Substitutions in a minibinder against very short patch repair endonuclease

Target, the bacterial very short patch repair endonuclease: MADVHKPVIRSYNMSRIRNVDTKPEMTIRRFLHANGFRYRLHDKKLPGKPDIVLKNYNTVIQVYGCFWHAHNGCKESHIPKSRKEYWEPKIKRTIERDKQNEAALKSLGWRVITIWECEIEREKGRKLKLEQLIDMLKGEG

Starting design, an 85-residue helical minibinder: SKRKQLEEIYKGFKEVLKELEKGDTLKATKAFKEGFEIYDKYAKNFPGLNSLVNQLIDAMKEIDELGLGAAIYVAEVLLKEIKKQ

All structures and binding effects described here are inferred by computation, and none has been observed experimentally.

The site centres on target F67, W68, Y86 and W87, an aromatic patch covered by T29, F32, K33 and F36 of binder helix 2 and I57, M60 and K61 of helix 3. Around it, the binder forms salt bridges with target K23, E76, R83, K90, R97 and E121. Binder T25 and L26 hydrogen-bond to target E117, while helix 4 lies against the target's N-terminal region, including V8, I9 and Y12. Each round makes a substitution in the current lead, initially the starting design, and is judged against it.

In round 1, E21F in helix 1 is predicted to be damaging. The glutamate only grazes target R18, and the phenylalanine only grazes target V20, so the ring probably finds little surface to bury. Elsewhere, the salt bridges from binder D58 and E62 to target K90 and R97 are lost. The starting design remains the current lead.

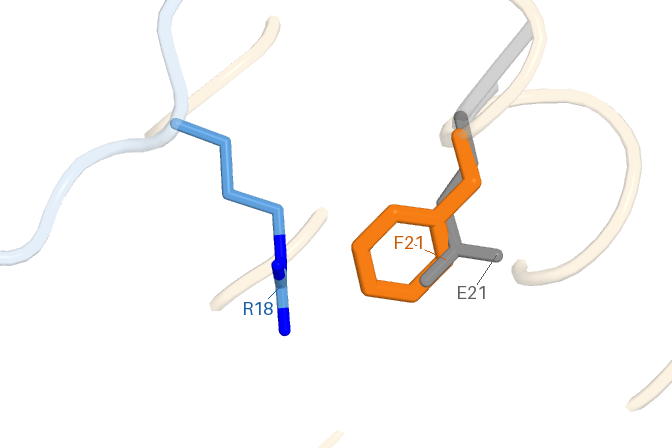
E21F is shown near target R18, with the old side chain gray, the new one orange and the target blue. Each close-up shows one of several predicted models, with close polar atoms joined by dashes; the description keeps to bonds found in a majority of the models.

Round 2 tests K61H in helix 3, which is predicted to be beneficial and is carried forward. The lysine rests against target W68; histidine keeps that contact, adds packing with target K90 and hydrogen-bonds to target T94. These gains, and less positive charge beside K90, plausibly outweigh the loss of hydrogen bonds from binder N54 and D64 to target Y86 and H69.

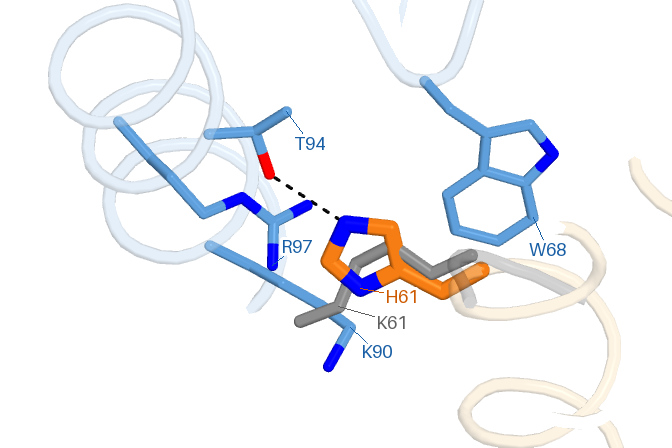
K61H is shown with target W68, K90, T94 and R97.

Q55Y, in round 3, is predicted to be neutral and is not kept. The helix 3 glutamine touches target P7 and hydrogen-bonds to the target backbone at K6 and V8. Tyrosine trades these contacts for packing against K6, apparently an even exchange.

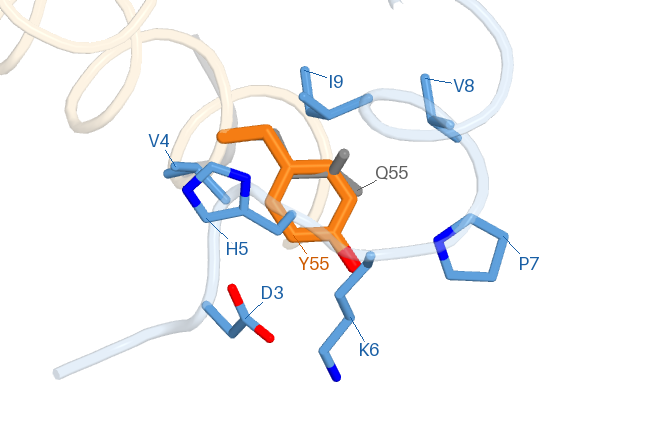
Q55Y appears beside target residues D3 through I9.

Round 4 makes Y73F in helix 4, with no predicted effect and no change of lead. Both rings lie against target V8 and Y12, which suggests that the hydroxyl contributes little.

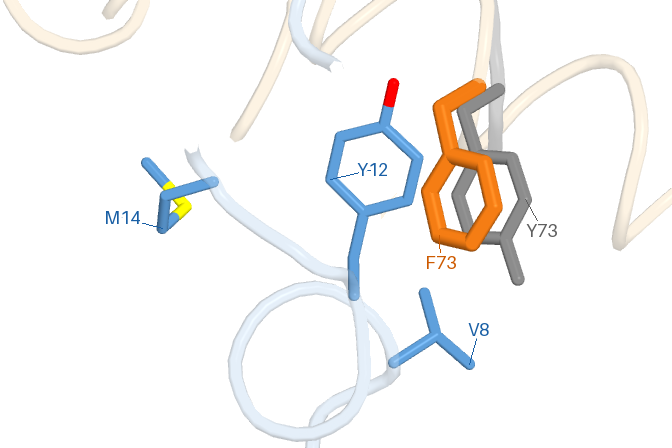
Y73F is drawn with target V8, Y12 and M14.

In round 5, K22I in helix 1 is predicted to be tolerated, without a gain that would carry it forward. Either side chain makes only marginal contact with target K23, consistent with a peripheral position.

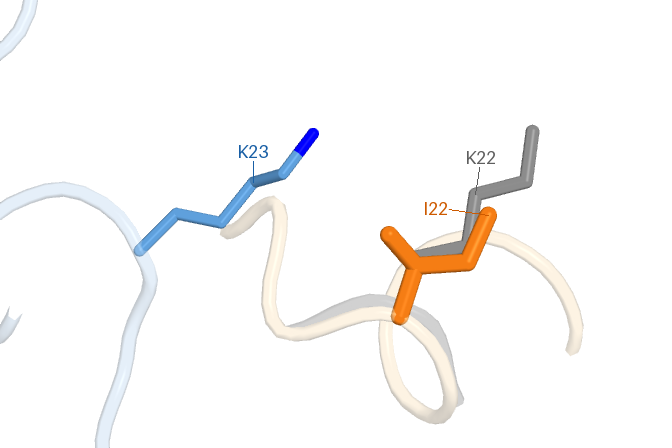
K22I is shown next to target K23.

Round 6 introduces H61E, and the predicted effect is neutral, so histidine stays. Glutamate preserves the packing with target W68 and the hydrogen bond to target T94, and meets target K90 through a salt bridge. Histidine and glutamate both reach T94 and lack lysine's full positive charge, and either feature could explain why they suit this position.

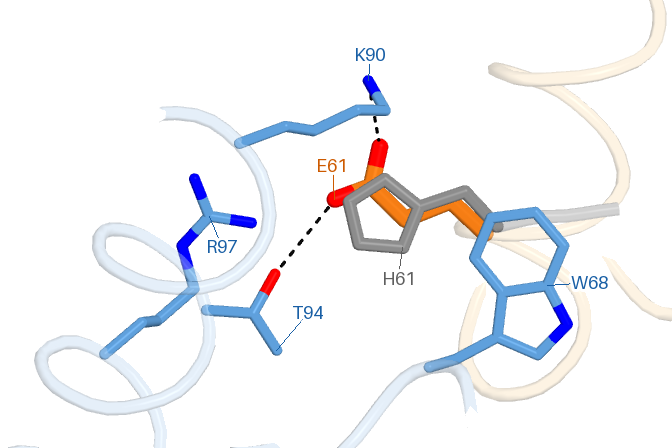
H61E appears among target W68, K90, T94 and R97.

For round 7, K30R in helix 2 is predicted to be advantageous, and it joins K61H in the current lead. Both residues form salt bridges with target E76 and E121, although arginine loses the lysine's packing against target E76. Its broad guanidinium group may span the two carboxylates more effectively. Binder L26 also gains contact with target C118.

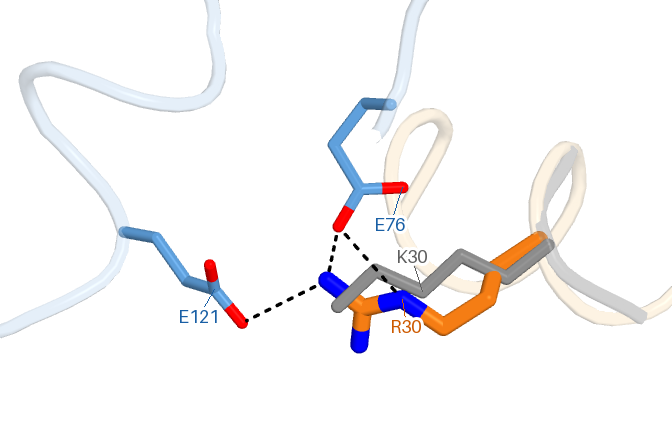
K30R is drawn with target E76 and E121.

A70F in helix 4, tested in round 8, is predicted to be strongly deleterious and is discarded. Neither residue holds a consistent target contact, but the binder shifts on the target, and binder E62 and E65 lose their salt bridges to target R97 and K49. The bulky ring may be incompatible with the helix arrangement that alanine allows.

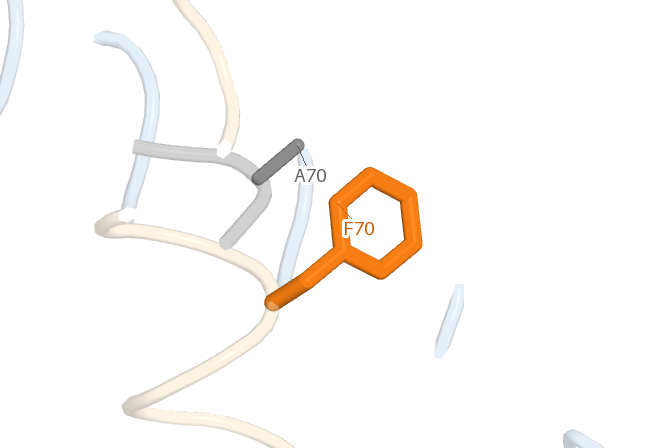
A70F is shown with the old binder superimposed on the new pose and no target residue near enough to draw.

Round 9 places D24Q in the loop before helix 2, where it is predicted to be neutral. Glutamine still lies against target K23 but gives up the aspartate's salt bridge, so that charge pair appears dispensable. The current lead keeps D24.

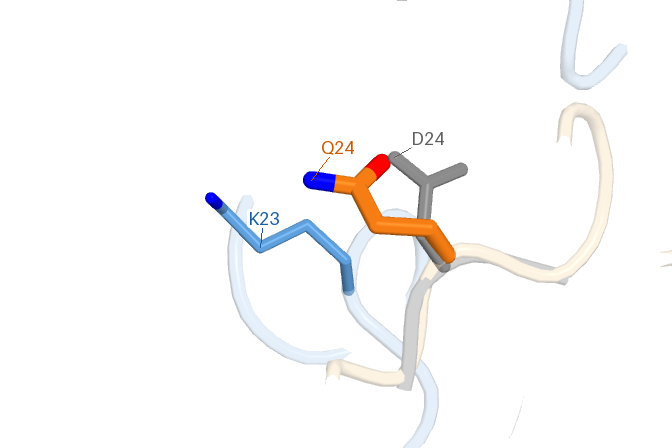
D24Q appears beside target K23.

In round 10, S51K in helix 3 is predicted to be tolerated but is not adopted. Serine touches target H5, whereas lysine finds no lasting partner, implying that the contact matters little.

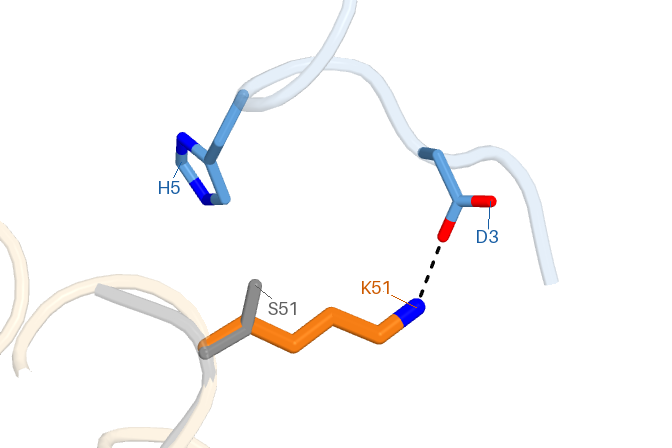
S51K is shown with target D3 and H5.

The prediction for L66R, in round 11, is also neutral. Leucine at the end of helix 3 just brushes target I9, and arginine has no stable contact. The salt bridges to target R97 and K49 disappear while binder Y73 gains contact with I9, so losing those bridges is unlikely to explain round 8 by itself. L66 is retained.

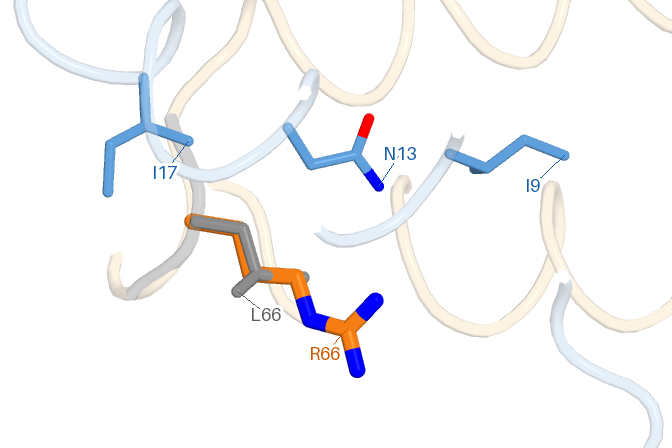
L66R is drawn with target I9, N13 and I17.

Round 12 tests Q55E, which is predicted to be tolerated and leaves the current lead unchanged. Like glutamine, glutamate touches target P7 and hydrogen-bonds to the target backbone, now at V8 and I9 instead of K6 and V8. Together with Q55Y, this suggests a position that can engage the target in several comparable ways.

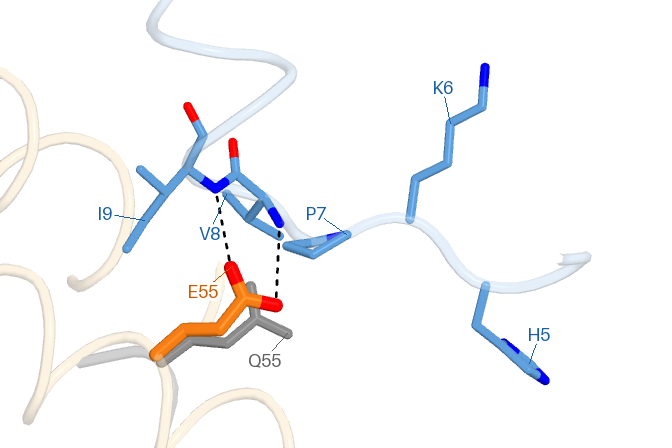
Q55E appears alongside target residues H5 through I9.

S51A, in round 13, is predicted to be neutral and is set aside. Removing the hydroxyl leaves only a glancing contact with target H5, again suggesting that little depends on this serine.

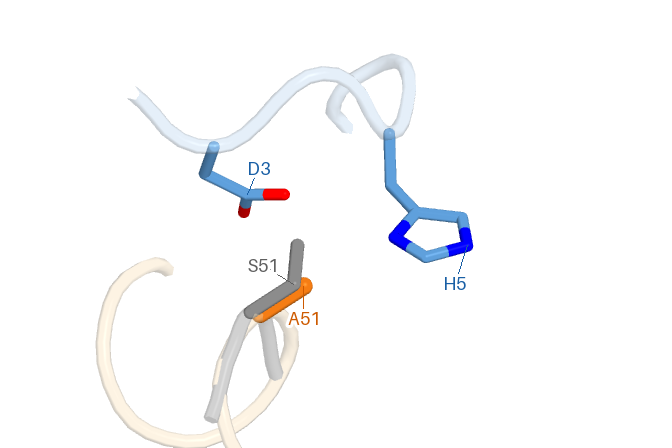
S51A is shown near target D3 and H5.

In round 14, T25K at the start of helix 2 is predicted to be deleterious, and threonine stays. Both residues contact target T22, but lysine replaces the hydrogen bond to target E117 with packing and a salt bridge. Meanwhile, binder I57 and D40 lose their packing with target W68 and R83. The longer side chain may unsettle the fit despite its complementary charge.

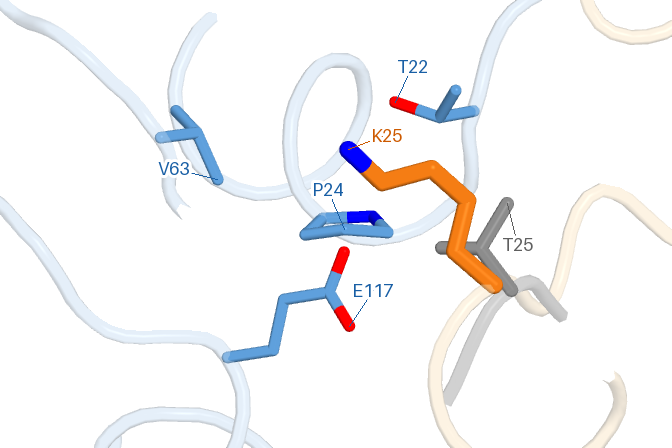
T25K is drawn among target T22, P24, V63 and E117.

Round 15 makes E65Q in helix 3, which is predicted to be neutral. A salt bridge with target K49 gives way to a hydrogen bond with the backbone of target G48, and one polar contact seems to compensate for the other. The current lead keeps E65.

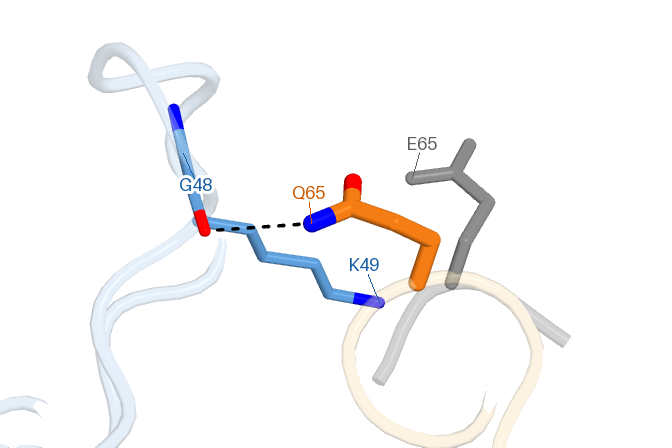
E65Q appears with target G48 and K49.

E81R in helix 4, the substitution in round 16, is predicted to be tolerated and is not carried forward. Neither side chain engages the target consistently, which probably explains why reversing the charge makes no clear difference.

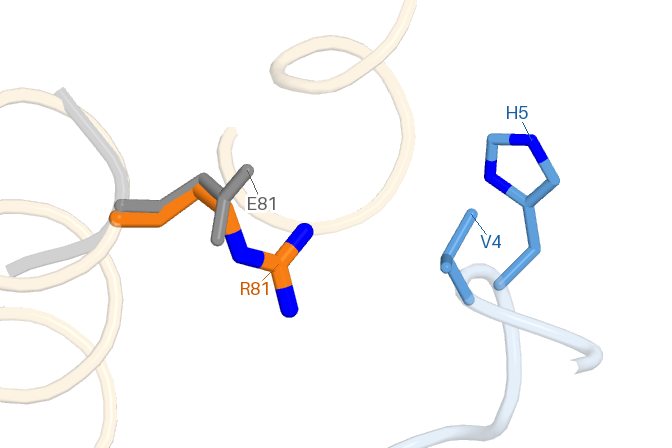
E81R is shown with target V4 and H5.

In round 17, F32L in helix 2 is predicted to be beneficial and enters the current lead. In the preceding lead the phenylalanine lies against target W87, whereas leucine lies against target W68. Binder N54 gains packing and a hydrogen bond with target Y86, and the backbone of binder G69 hydrogen-bonds to target Y12. The smaller hydrophobic side chain may let the binder settle more closely over the aromatic patch.

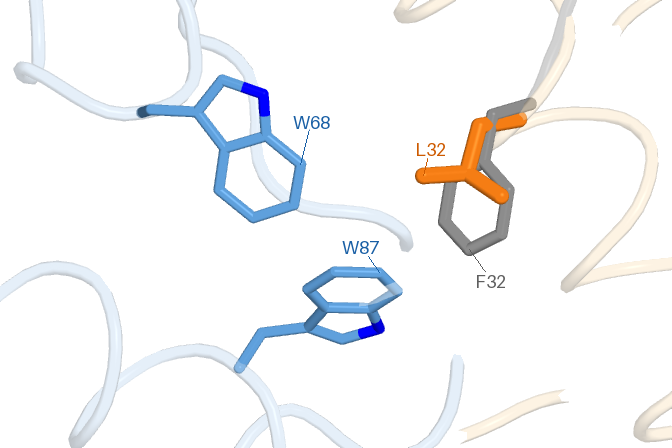
F32L is drawn with target W68 and W87.

The best design combines K30R, F32L and K61H, which together are predicted to be strongly advantageous relative to the start.

Its sequence is: SKRKQLEEIYKGFKEVLKELEKGDTLKATRALKEGFEIYDKYAKNFPGLNSLVNQLIDAMHEIDELGLGAAIYVAEVLLKEIKKQ

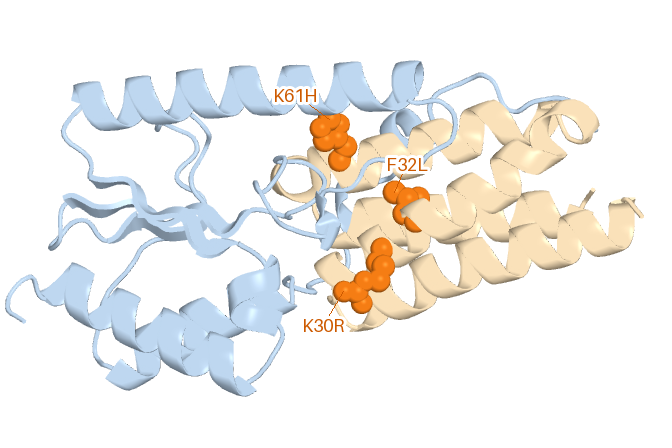
The whole final complex is shown with the target pale blue, the binder pale orange and the side chains that differ from the start as orange spheres.

The predictions favor a binder that covers target F67, W68, Y86 and W87 with well-fitted nonpolar surface, supplied here chiefly by T29, L32, F36 and I57, with leucine preferred to phenylalanine at position 32. At binder position 61 they favor histidine or glutamate over lysine, as both contact target W68 while hydrogen-bonding to target T94. Arginine is preferred at position 30, facing the target's acidic E76 and E121, and the short, hydrogen-bonding threonine at position 25, facing target E117. At position 73, either tyrosine or phenylalanine can cover target V8 and Y12.

Binder positions 22, 24, 51, 55, 65, 66 and 81 accept the substitutions tried without predicted gain. The predictions disfavor phenylalanine at positions 21 and especially 70, where it makes little or no target contact, and lysine at position 25, where a new salt bridge comes with lost packing at the centre of the site.